The target is a polymerase nucleotidyl transferase domain-containing protein from Chitinophagaceae.

Target sequence: MEIKDFNSLQTYFRKERIFDQYGLDQIGVFGSLARGERFHDIDLMIDSPVSVEVLLRLQQKMETDLQTPVDIMLKDLAEPIILFRAMKDVKYATRD

Starting nanobody, numbered sequentially rather than by an antibody scheme: EVQLVESGGGLVQAGGSLRLSCVASGIIDETGNLAWYRQPPGNERDWVATIILDVETYADSVKGRFTVSRDNAKNTLYLQMNSLEPEDTATYYCWDDDNRIWGQGTLVTVSS

Modelled complex:
Amino acid sequence: MEIKDFNSLQTYFRKERIFDQYGLDQIGVFGSLARGERFHDIDLMIDSPVSVEVLLRLQQKMETDLQTPVDIMLKDLAEPIILFRAMKDVKYATRD
Amino acid sequence: EVQLVESGGGLVQAGGSLRLSCVASGIIDETGNLAWYRQPPGNERDWVATIILDVETYADSVKGRFTVSRDNAKNTLYLQMNSLEPEDTATYYCWDDDNRIWGQGTLVTVSS
């Protein structure tokens, strides 16, 4: 599946049942993709209580499926300046 | 190439239990993403449960009644189904997300 924008990424998450299988309520998307700009990677912000090991499996799956680098930021562990900037442009993908 | 074969389905009365097995004919990654789905008669295939590493996730409709597990030495995924209800009647499939492979399914019929 080719990802062009936030909407196509949200469609991928729903088609692959990412929310249910990985125990996620929402997935924050930020950076160039969320701003509608040309992007070279996919920046995700996770605020659900999911283990790092499971999130690394998600990262691996997405990079394989989408052939694009995926960076996962944990909201609770993010540096304040980085979190502040991500929050300014974040869009949340949801199950529904 | 991996092939998945489900077994353990059958007819059971409401309130009963069944244990489904899914045996892989090849090597399954010990850390792989394995799942159970089900297709009720005349309906779409629905997600039931997933195991990623040692973390289990469940559809709301089966939480507390079903348990997914695996035995890597036997290349087998299990679904323990307790307190079965007629709404659990479906063909059950195992899914290997890493290889993108479905099993052929095993029928579970729960009578009232």
């Amino acid at each position: 599946m080719e990802i062009k924008d936030f909407n196509s990424l949200q469609t991928y998450f729903r088609k692959e049942r990412i929310f249910d299988q990985y125990g996620l309520d929402q997935i924050g998307v930020f950076g160039s993709l969320a701003r509608g700009e040309r992007f070279h990677d996919i920046d995700l912000m996770i605020d659900s209580p999911v283990s790092v090991e499971v999130l690394l499996r998600l990262q691996q799956k997405m990079e394989t499926d989408l052939q694009t680098p995926v960076d996962i930021m944990l909201k609770d562990l993010a540096e304040p300046i980085i979190l502040f900037r991500a929050m300014k442009d974040v869009k949340y993908a949801t199950r529904d | 190439e991996v092939q998945l074969v489900e077994s353990g389905g059958g007819l059971v009365q409401a309130g009963g239990s069944l244990r489904l097995s899914c045996v892989a004919s090849g090597i399954i990654d010990e850390t792989g993403n394995l799942a159970w789905y089900r297709q009720p008669p005349g309906n779409e295939r629905d997600w039931v449960a997933t195991i990623i590493l040692d973390v289990e996730t469940y559809a709301d409709s089966v939480k507390g009644r079903f348990t997914v597990s695996r035995d890597n030495a036997k290349n087998t995924l299990y679904l323990q189904m307790n307190s079965l209800e007629p709404e659990d009647t479906a063909t059950y499939y195992c899914w290997d997300d890493d290889n993108r492979i479905w099993g052929q399914g095993t029928l579970v019929t729960v009578s009232s």

Every structure and binding effect here is a computed estimate that only experiments could confirm.

## Mutant 1: E30S and N33L

We begin in the binder's CDR1, where Glu30 has no steady partner and Asn33 hydrogen-bonds to the target's Tyr22. The predicted effect of E30S with N33L is that binding gets neither stronger nor weaker, so the starting design remains the current lead.

Ser30 makes no lasting contact either. Leu33 rests against target Gln21 and Tyr22, and binder Thr57 gains a hydrogen bond to the backbone of target Asp20. These gains may simply balance the lost bond.

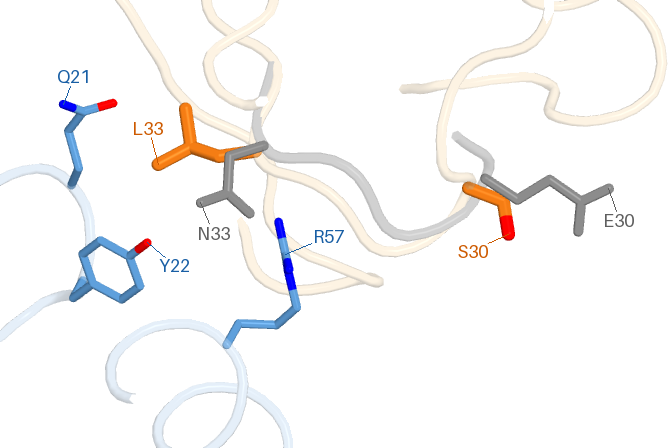
N33L and E30S, with old side chains in gray, new ones in orange, and target Gln21, Tyr22 and Arg57 in blue. Each close-up shows one of several predicted models, with close polar atoms joined by dashes; a bond that most other predictions lack is treated as absent in the text.

## Mutant 2: T50D

Now take Thr50 in CDR2, which both hydrogen-bonds to and lies against the target's Gln21. In the prediction, T50D falls far short of the current lead.

No reliable bound arrangement emerges, so we can only infer the cause. Aspartate removes threonine's methyl group and puts a charge where it may be poorly solvated.

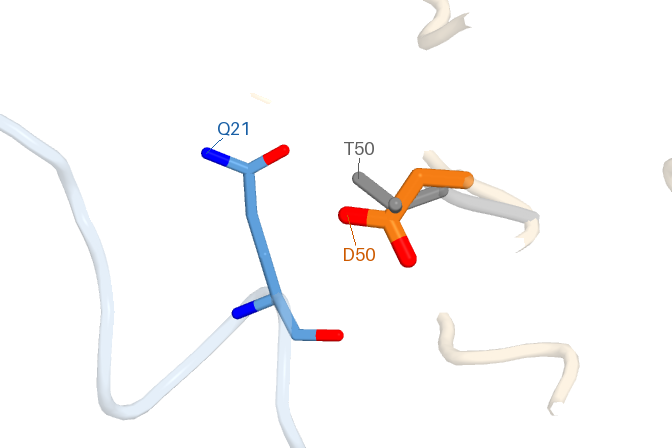
T50D laid onto the earlier design's pose, beside target Gln21.

## Mutant 3: D97N and D98K

Over in CDR3, Asp97 forms a salt bridge with target Lys61 while sitting near the like-charged Glu16, and Asp98 pairs with target Arg57. As a result of D97N and D98K, predicted affinity drops sharply.

The binder's placement becomes uncertain. Removing two acids and adding a lysine plausibly suits these basic partners badly, though this mutant cannot separate the two replacements.

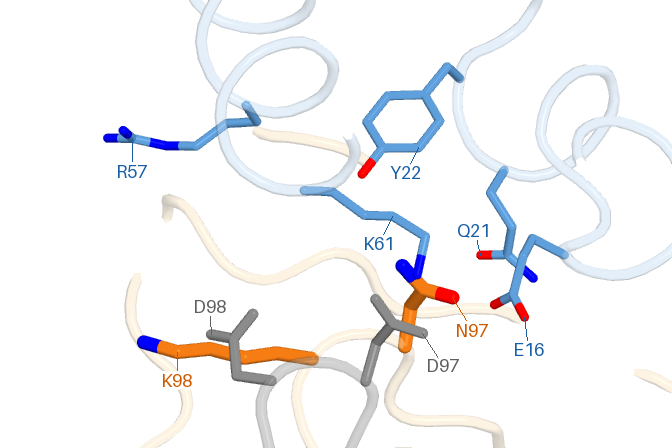
D97N and D98K with target Glu16, Gln21, Tyr22, Arg57 and Lys61.

## Mutant 4: T50K and I52F

Back in CDR2, Thr50 engages target Gln21, and Ile52 nestles among target Tyr22, Val54 and Arg57. Computed affinity following T50K and I52F turns out far lower.

We have no trustworthy structure to inspect. Both new side chains are larger, so crowding is a reasonable guess, and either could be responsible.

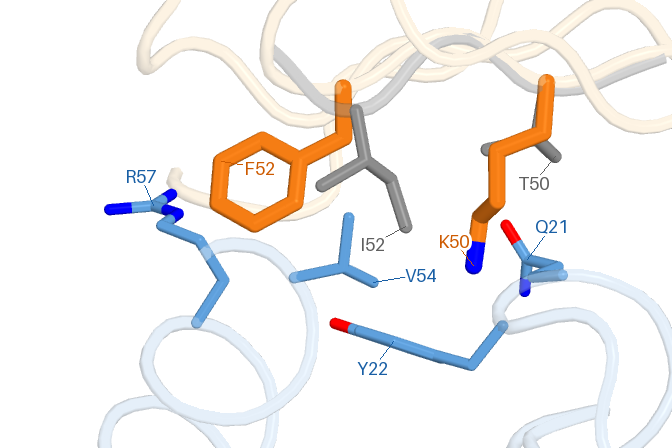
T50K and I52F overlaid on the earlier pose, with target Gln21, Tyr22, Val54 and Arg57.

## Mutant 5: I52Y and D97A

Here we change two loops at once. Binder Ile52 touches target Tyr22, Val54 and Arg57, while binder Asp97 pairs with target Lys61. The modelled complex bearing I52Y and D97A is likely much looser than with the current lead.

Again, the binding geometry is unresolved. A ring too bulky for the isoleucine's space, the loss of a salt bridge, or both could explain it.

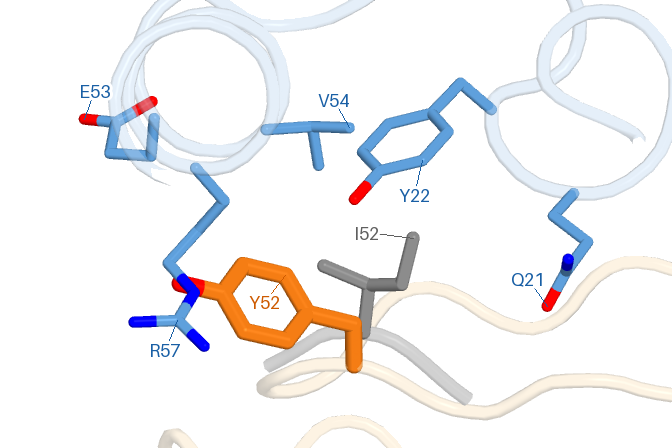
I52Y placed on the earlier pose, among target Tyr22, Val54, Arg57 and their neighbors.

## Mutant 6: V55H

Val55 in CDR2 has a single partner, the target's Val54. The expected effect of V55H is that binding gets stronger, and this mutant becomes the current lead.

His55 still touches Val54 and adds a hydrogen bond to the backbone of target Tyr22. Binder Thr57 also bonds to the backbone of target Asp20, although binder Ile52 loses touch with Val54. Histidine probably suits this spot because one ring offers both a packing surface and a polar nitrogen.

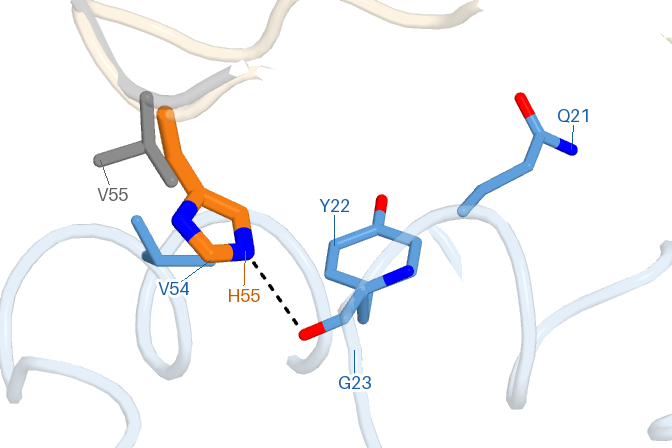
V55H with target Gln21, Tyr22, Gly23 and Val54.

## Mutant 7: D97N

With His55 carried forward, we return to binder Asp97, paired with target Lys61 and close to target Glu16. On its own, D97N is predicted to underperform the current lead by a wide margin.

Asn97 only grazes those two residues, and a new salt bridge from binder Arg100 to target Asp65 does not compensate. Because asparagine is nearly the same size as aspartate, the charge seems to matter in this binding arrangement.

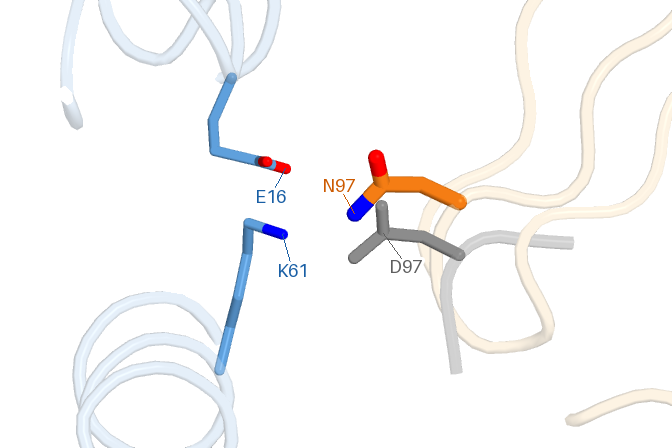
D97N beside target Glu16 and Lys61.

## Mutant 8: T31S

Thr31 in CDR1 leans on the target's Arg57 and hydrogen-bonds to it through the binder's backbone. With T31S, predicted affinity holds, and we keep the current lead.

Ser31 retains the backbone bond but gives up the packing, while binder His55 picks up contact with target Tyr22. Threonine's methyl group apparently contributes little.

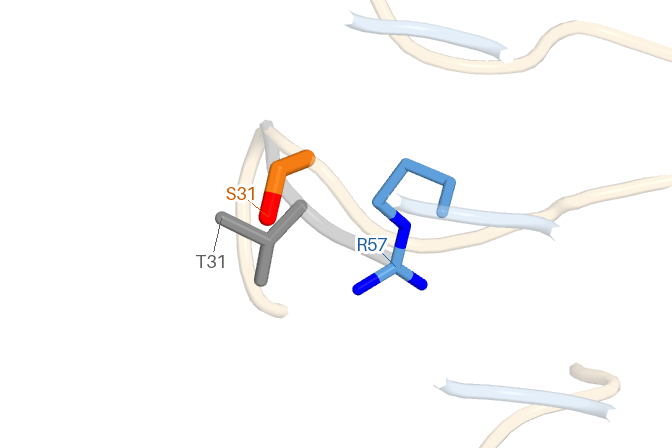
T31S next to target Arg57.

## Mutant 9: L53E

The binder's Leu53, in CDR2, lies against the target's Glu53 and Arg57. Modelled affinity following L53E turns out much lower.

The new glutamate touches only Arg57, without forming a salt bridge. Binder Asn33 and His55 both lose their hydrogen bonds to target Tyr22, with Asn33 switching to target Gln21. Leucine probably fits against the hydrocarbon stretches of the two charged side chains, whereas an acid risks repulsion from target Glu53.

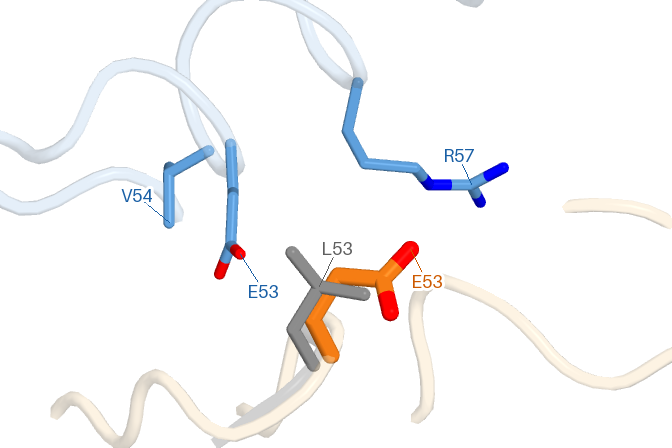
L53E with target Glu53, Val54 and Arg57.

## Mutant 10: L53E and T57S

Now we combine that replacement of Leu53, the neighbor of target Glu53 and Arg57, with T57S. Binder Thr57 bonds to the backbone of target Asp20 and Gln21 and rests on Gln21. The complex bearing both is predicted to be far looser than with the current lead.

Both positions keep their partners, but binder Tyr37 loses target Arg17, and His55 trades its bond to target Tyr22 for packing. L53E alone suffices for a large drop, so we learn little about serine.

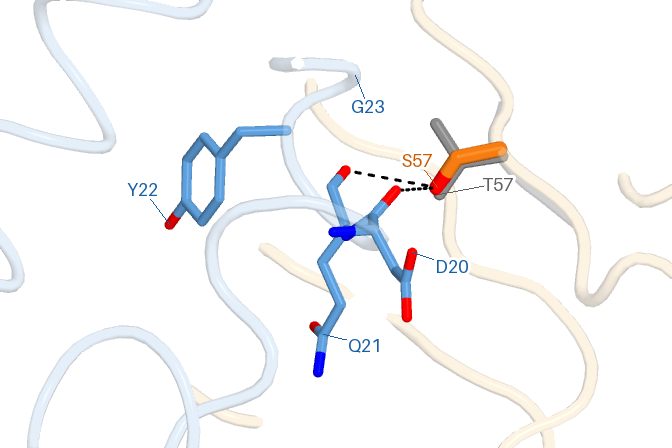
T57S alongside target Asp20, Gln21, Tyr22 and Gly23.

## Mutant 11: L53F

What about an aromatic ring where binder Leu53 meets target Glu53 and Arg57? The computed effect of L53F is that binding gets weaker.

Phe53 keeps the contact with Glu53 but loses Arg57. This costs less than glutamate does, yet it suggests that being hydrophobic is not enough and that leucine's shape matters too.

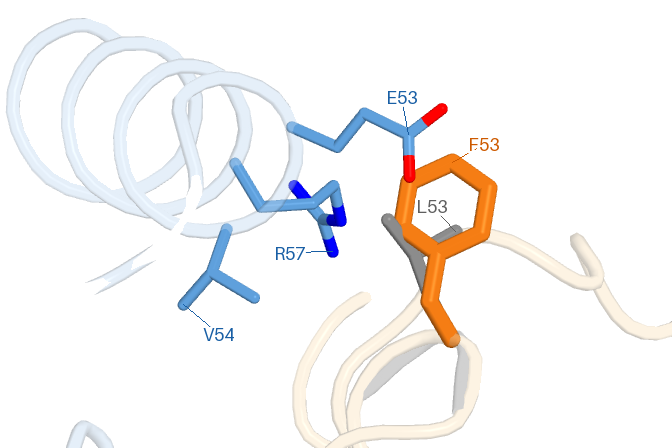
L53F near target Glu53, Val54 and Arg57.

## Mutant 12: D97F

Next, the same ring replaces binder Asp97, which bridges to target Lys61 near Glu16. In predicted binding, D97F matches the current lead, which stays in place.

The binder shifts, and Phe97 settles against target Arg17, Asp20 and Gln21. Framework Tyr37 and Trp47 let go of Arg17, with Tyr37 now bonding to Asp20. Binder Asn33 exchanges its bond to target Tyr22 for contact with Gln21. This different set of interactions seems to make up for the missing salt bridge.

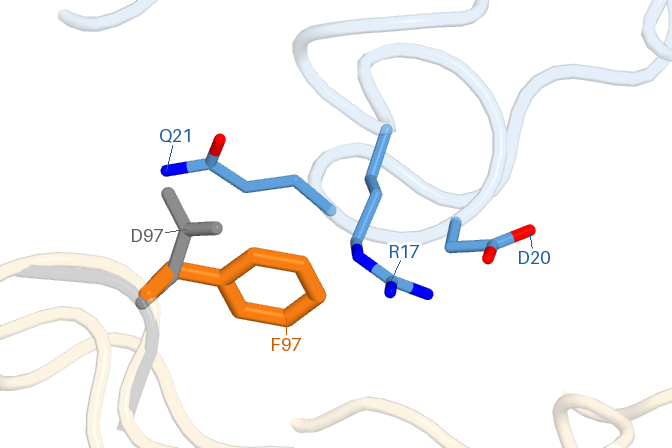
D97F with the old binder laid onto the new pose, showing target Arg17, Asp20 and Gln21.

## Mutant 13: T31E

Recall that binder Thr31 holds target Arg57 through packing and a backbone hydrogen bond. After T31E, expected affinity holds steady, and the current lead is unchanged.

You might anticipate a salt bridge, but Glu31 keeps only the backbone bond, while binder Asn33 gains a hydrogen bond to Arg57. As with serine, the side chain at 31 appears to matter little.

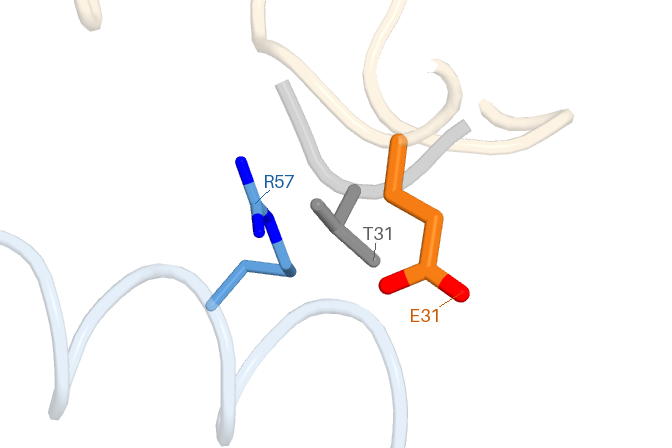
T31E beside target Arg57.

## Mutant 14: N33D and L53I

Binder Asn33 hydrogen-bonds to target Tyr22, and binder Leu53 spans target Glu53 and Arg57. Predicted affinity following N33D and L53I turns out lower.

The contacts do not explain this. Asp33 keeps the hydrogen bond and adds a salt bridge to Arg57, and Ile53 retains both partners. Stripping water from the new acid may be costly, or isoleucine's branching may fit less well.

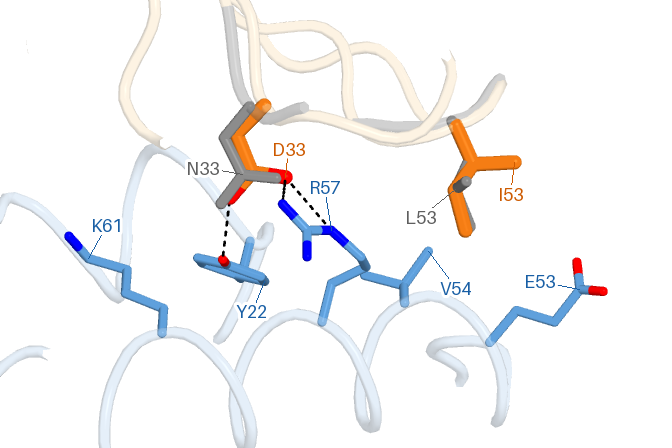
N33D and L53I with target Tyr22, Glu53, Val54, Arg57 and Lys61.

## Mutant 15: T31I and I52F

In the current lead, Thr31 contacts target Arg57, and Ile52 sits against target Tyr22 and Arg57. The computed complex bearing T31I and I52F is likely much looser.

No dependable placement is found. Every mutant with an aromatic residue at 52 has behaved this way, which points to limited room there. Each also carries a second replacement, however, so the case remains circumstantial.

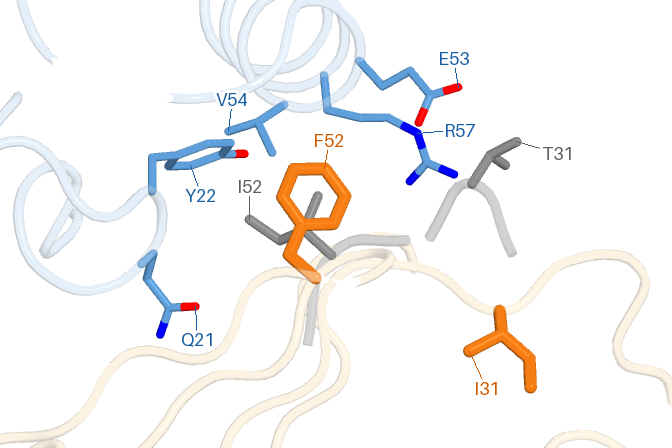
T31I and I52F with target Gln21, Tyr22, Glu53, Val54 and Arg57.

## Mutant 16: N33F

We turn again to binder Asn33 and its hydrogen bond to target Tyr22. The modelled effect of N33F is that binding gets neither stronger nor weaker, so the replacement is not kept.

Phe33 lies against target Gln21 and Tyr22, just as leucine does in the first mutant. Nonpolar packing and the hydrogen bond look roughly interchangeable here.

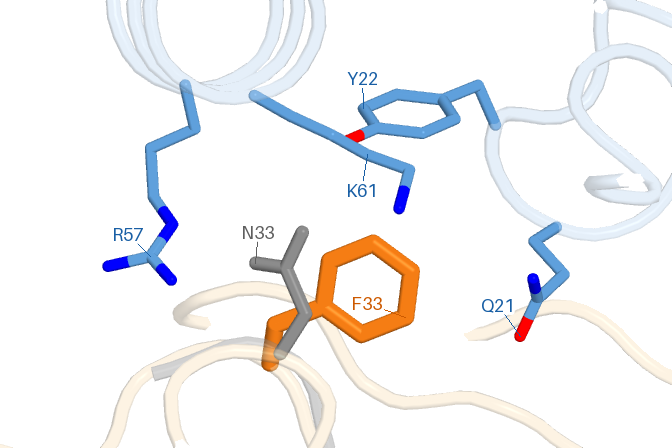
N33F among target Gln21, Tyr22, Arg57 and Lys61.

## Mutant 17: D97E

Suppose we lengthen binder Asp97, the partner of target Lys61 and neighbor of target Glu16, by one carbon. D97E is predicted to trail the current lead by a long way.

Glu97 preserves the salt bridge, but now approaches target Asp65 as well as Glu16. The extra reach probably carries its charge too close to a second acid, so even a conservative replacement can be expensive.

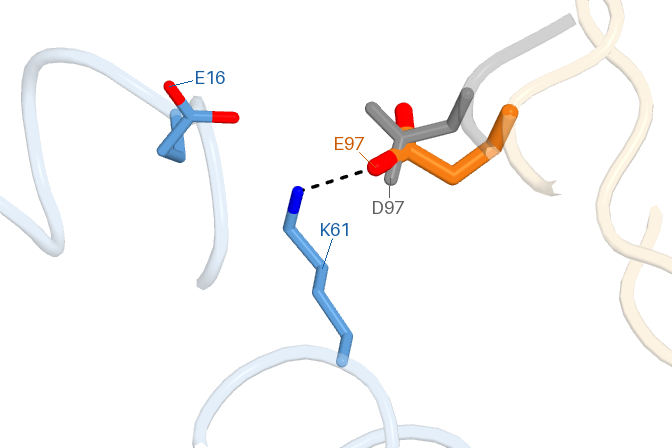
D97E with target Glu16 and Lys61.

## Mutant 18: H55W

Binder His55 bonds to the backbone of target Tyr22 and touches target Val54. As a result of H55W, computed affinity decreases.

Trp55 keeps both interactions and also reaches target Val50. Binder Ile52 regains Val54, but binder Leu53 loses target Arg57. The larger ring may disturb the neighboring loop residues, and notice that L53F loses that same contact.

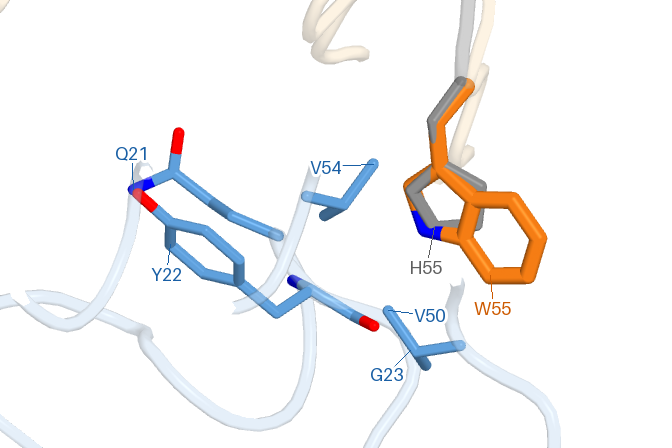
H55W with target Gln21, Tyr22, Gly23, Val50 and Val54.

## Mutant 19: N33L and D98P

Binder Asn33 bonds to target Tyr22, while Asp98, salt-bridged in the starting design, has no stable target contact in the current lead. Predicted affinity following N33L and D98P turns out higher, and both replacements are carried forward.

Leu33 rests on target Gln21 and Tyr22, and Pro98 has no steady partner. Binder Ile52 recovers target Val54, while Thr31 loses its backbone bond to target Arg57. Proline may stiffen CDR3 in a way that complements the leucine's packing, but neither replacement is tested alone, so the credit belongs to the pair.

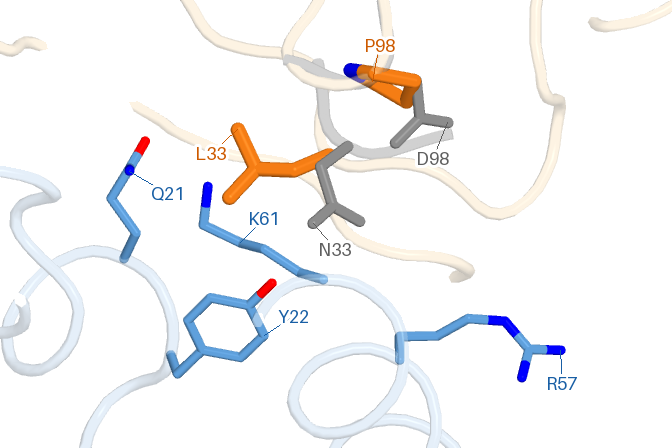
N33L and D98P with target Gln21, Tyr22, Arg57 and Lys61.

## What this target wants

The best design overall is mutant 19, which carries N33L, V55H and D98P. It is predicted to bind far better than the starting nanobody, and its interface is modelled with confidence.

Final sequence: EVQLVESGGGLVQAGGSLRLSCVASGIIDETGLLAWYRQPPGNERDWVATIILDHETYADSVKGRFTVSRDNAKNTLYLQMNSLEPEDTATYYCWDDPNRIWGQGTLVTVSS

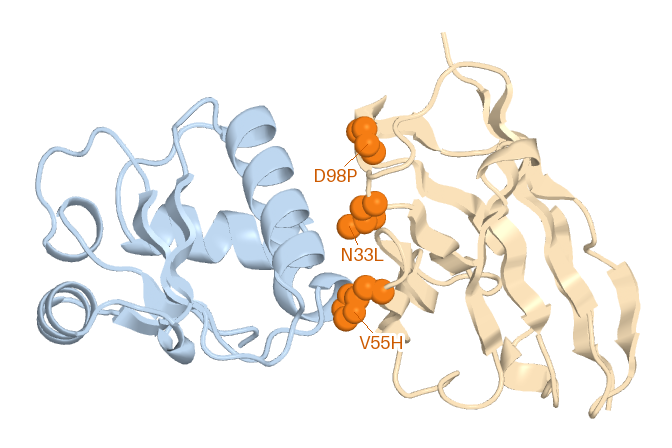
The whole final complex, with the target in pale blue, the binder in pale orange, and the side chains changed by N33L, V55H and D98P as orange spheres.

So what should we take away? The predictions favor a closely fitted CDR2 facing the target from Asp20 to Tyr22 and along the helix bearing Glu53, Val54 and Arg57. On the binder, that means small hydroxyl-bearing residues at 50 and 57, isoleucine at 52, leucine at 53, and a histidine at 55 that both packs and bonds to the target's backbone. Framework Tyr37 and Trp47 add aromatic contacts around target Arg17, though neither is varied here.

In the other loops, the predictions favor Leu33 together with Pro98, while position 31 accepts serine or glutamate. Binder Asp97 and Arg100 supply salt bridges to target Lys61 and Glu16, respectively. In this arrangement position 97 does best with the short acid, and phenylalanine draws level only with a shifted binder.

They argue against an acid at binder position 50 or 53, asparagine or glutamate at 97, phenylalanine at 53, tryptophan at 55 and, less certainly, aromatic rings at 52. On this surface, a side chain's fit and the placement of its charge appear to count for more than added bulk.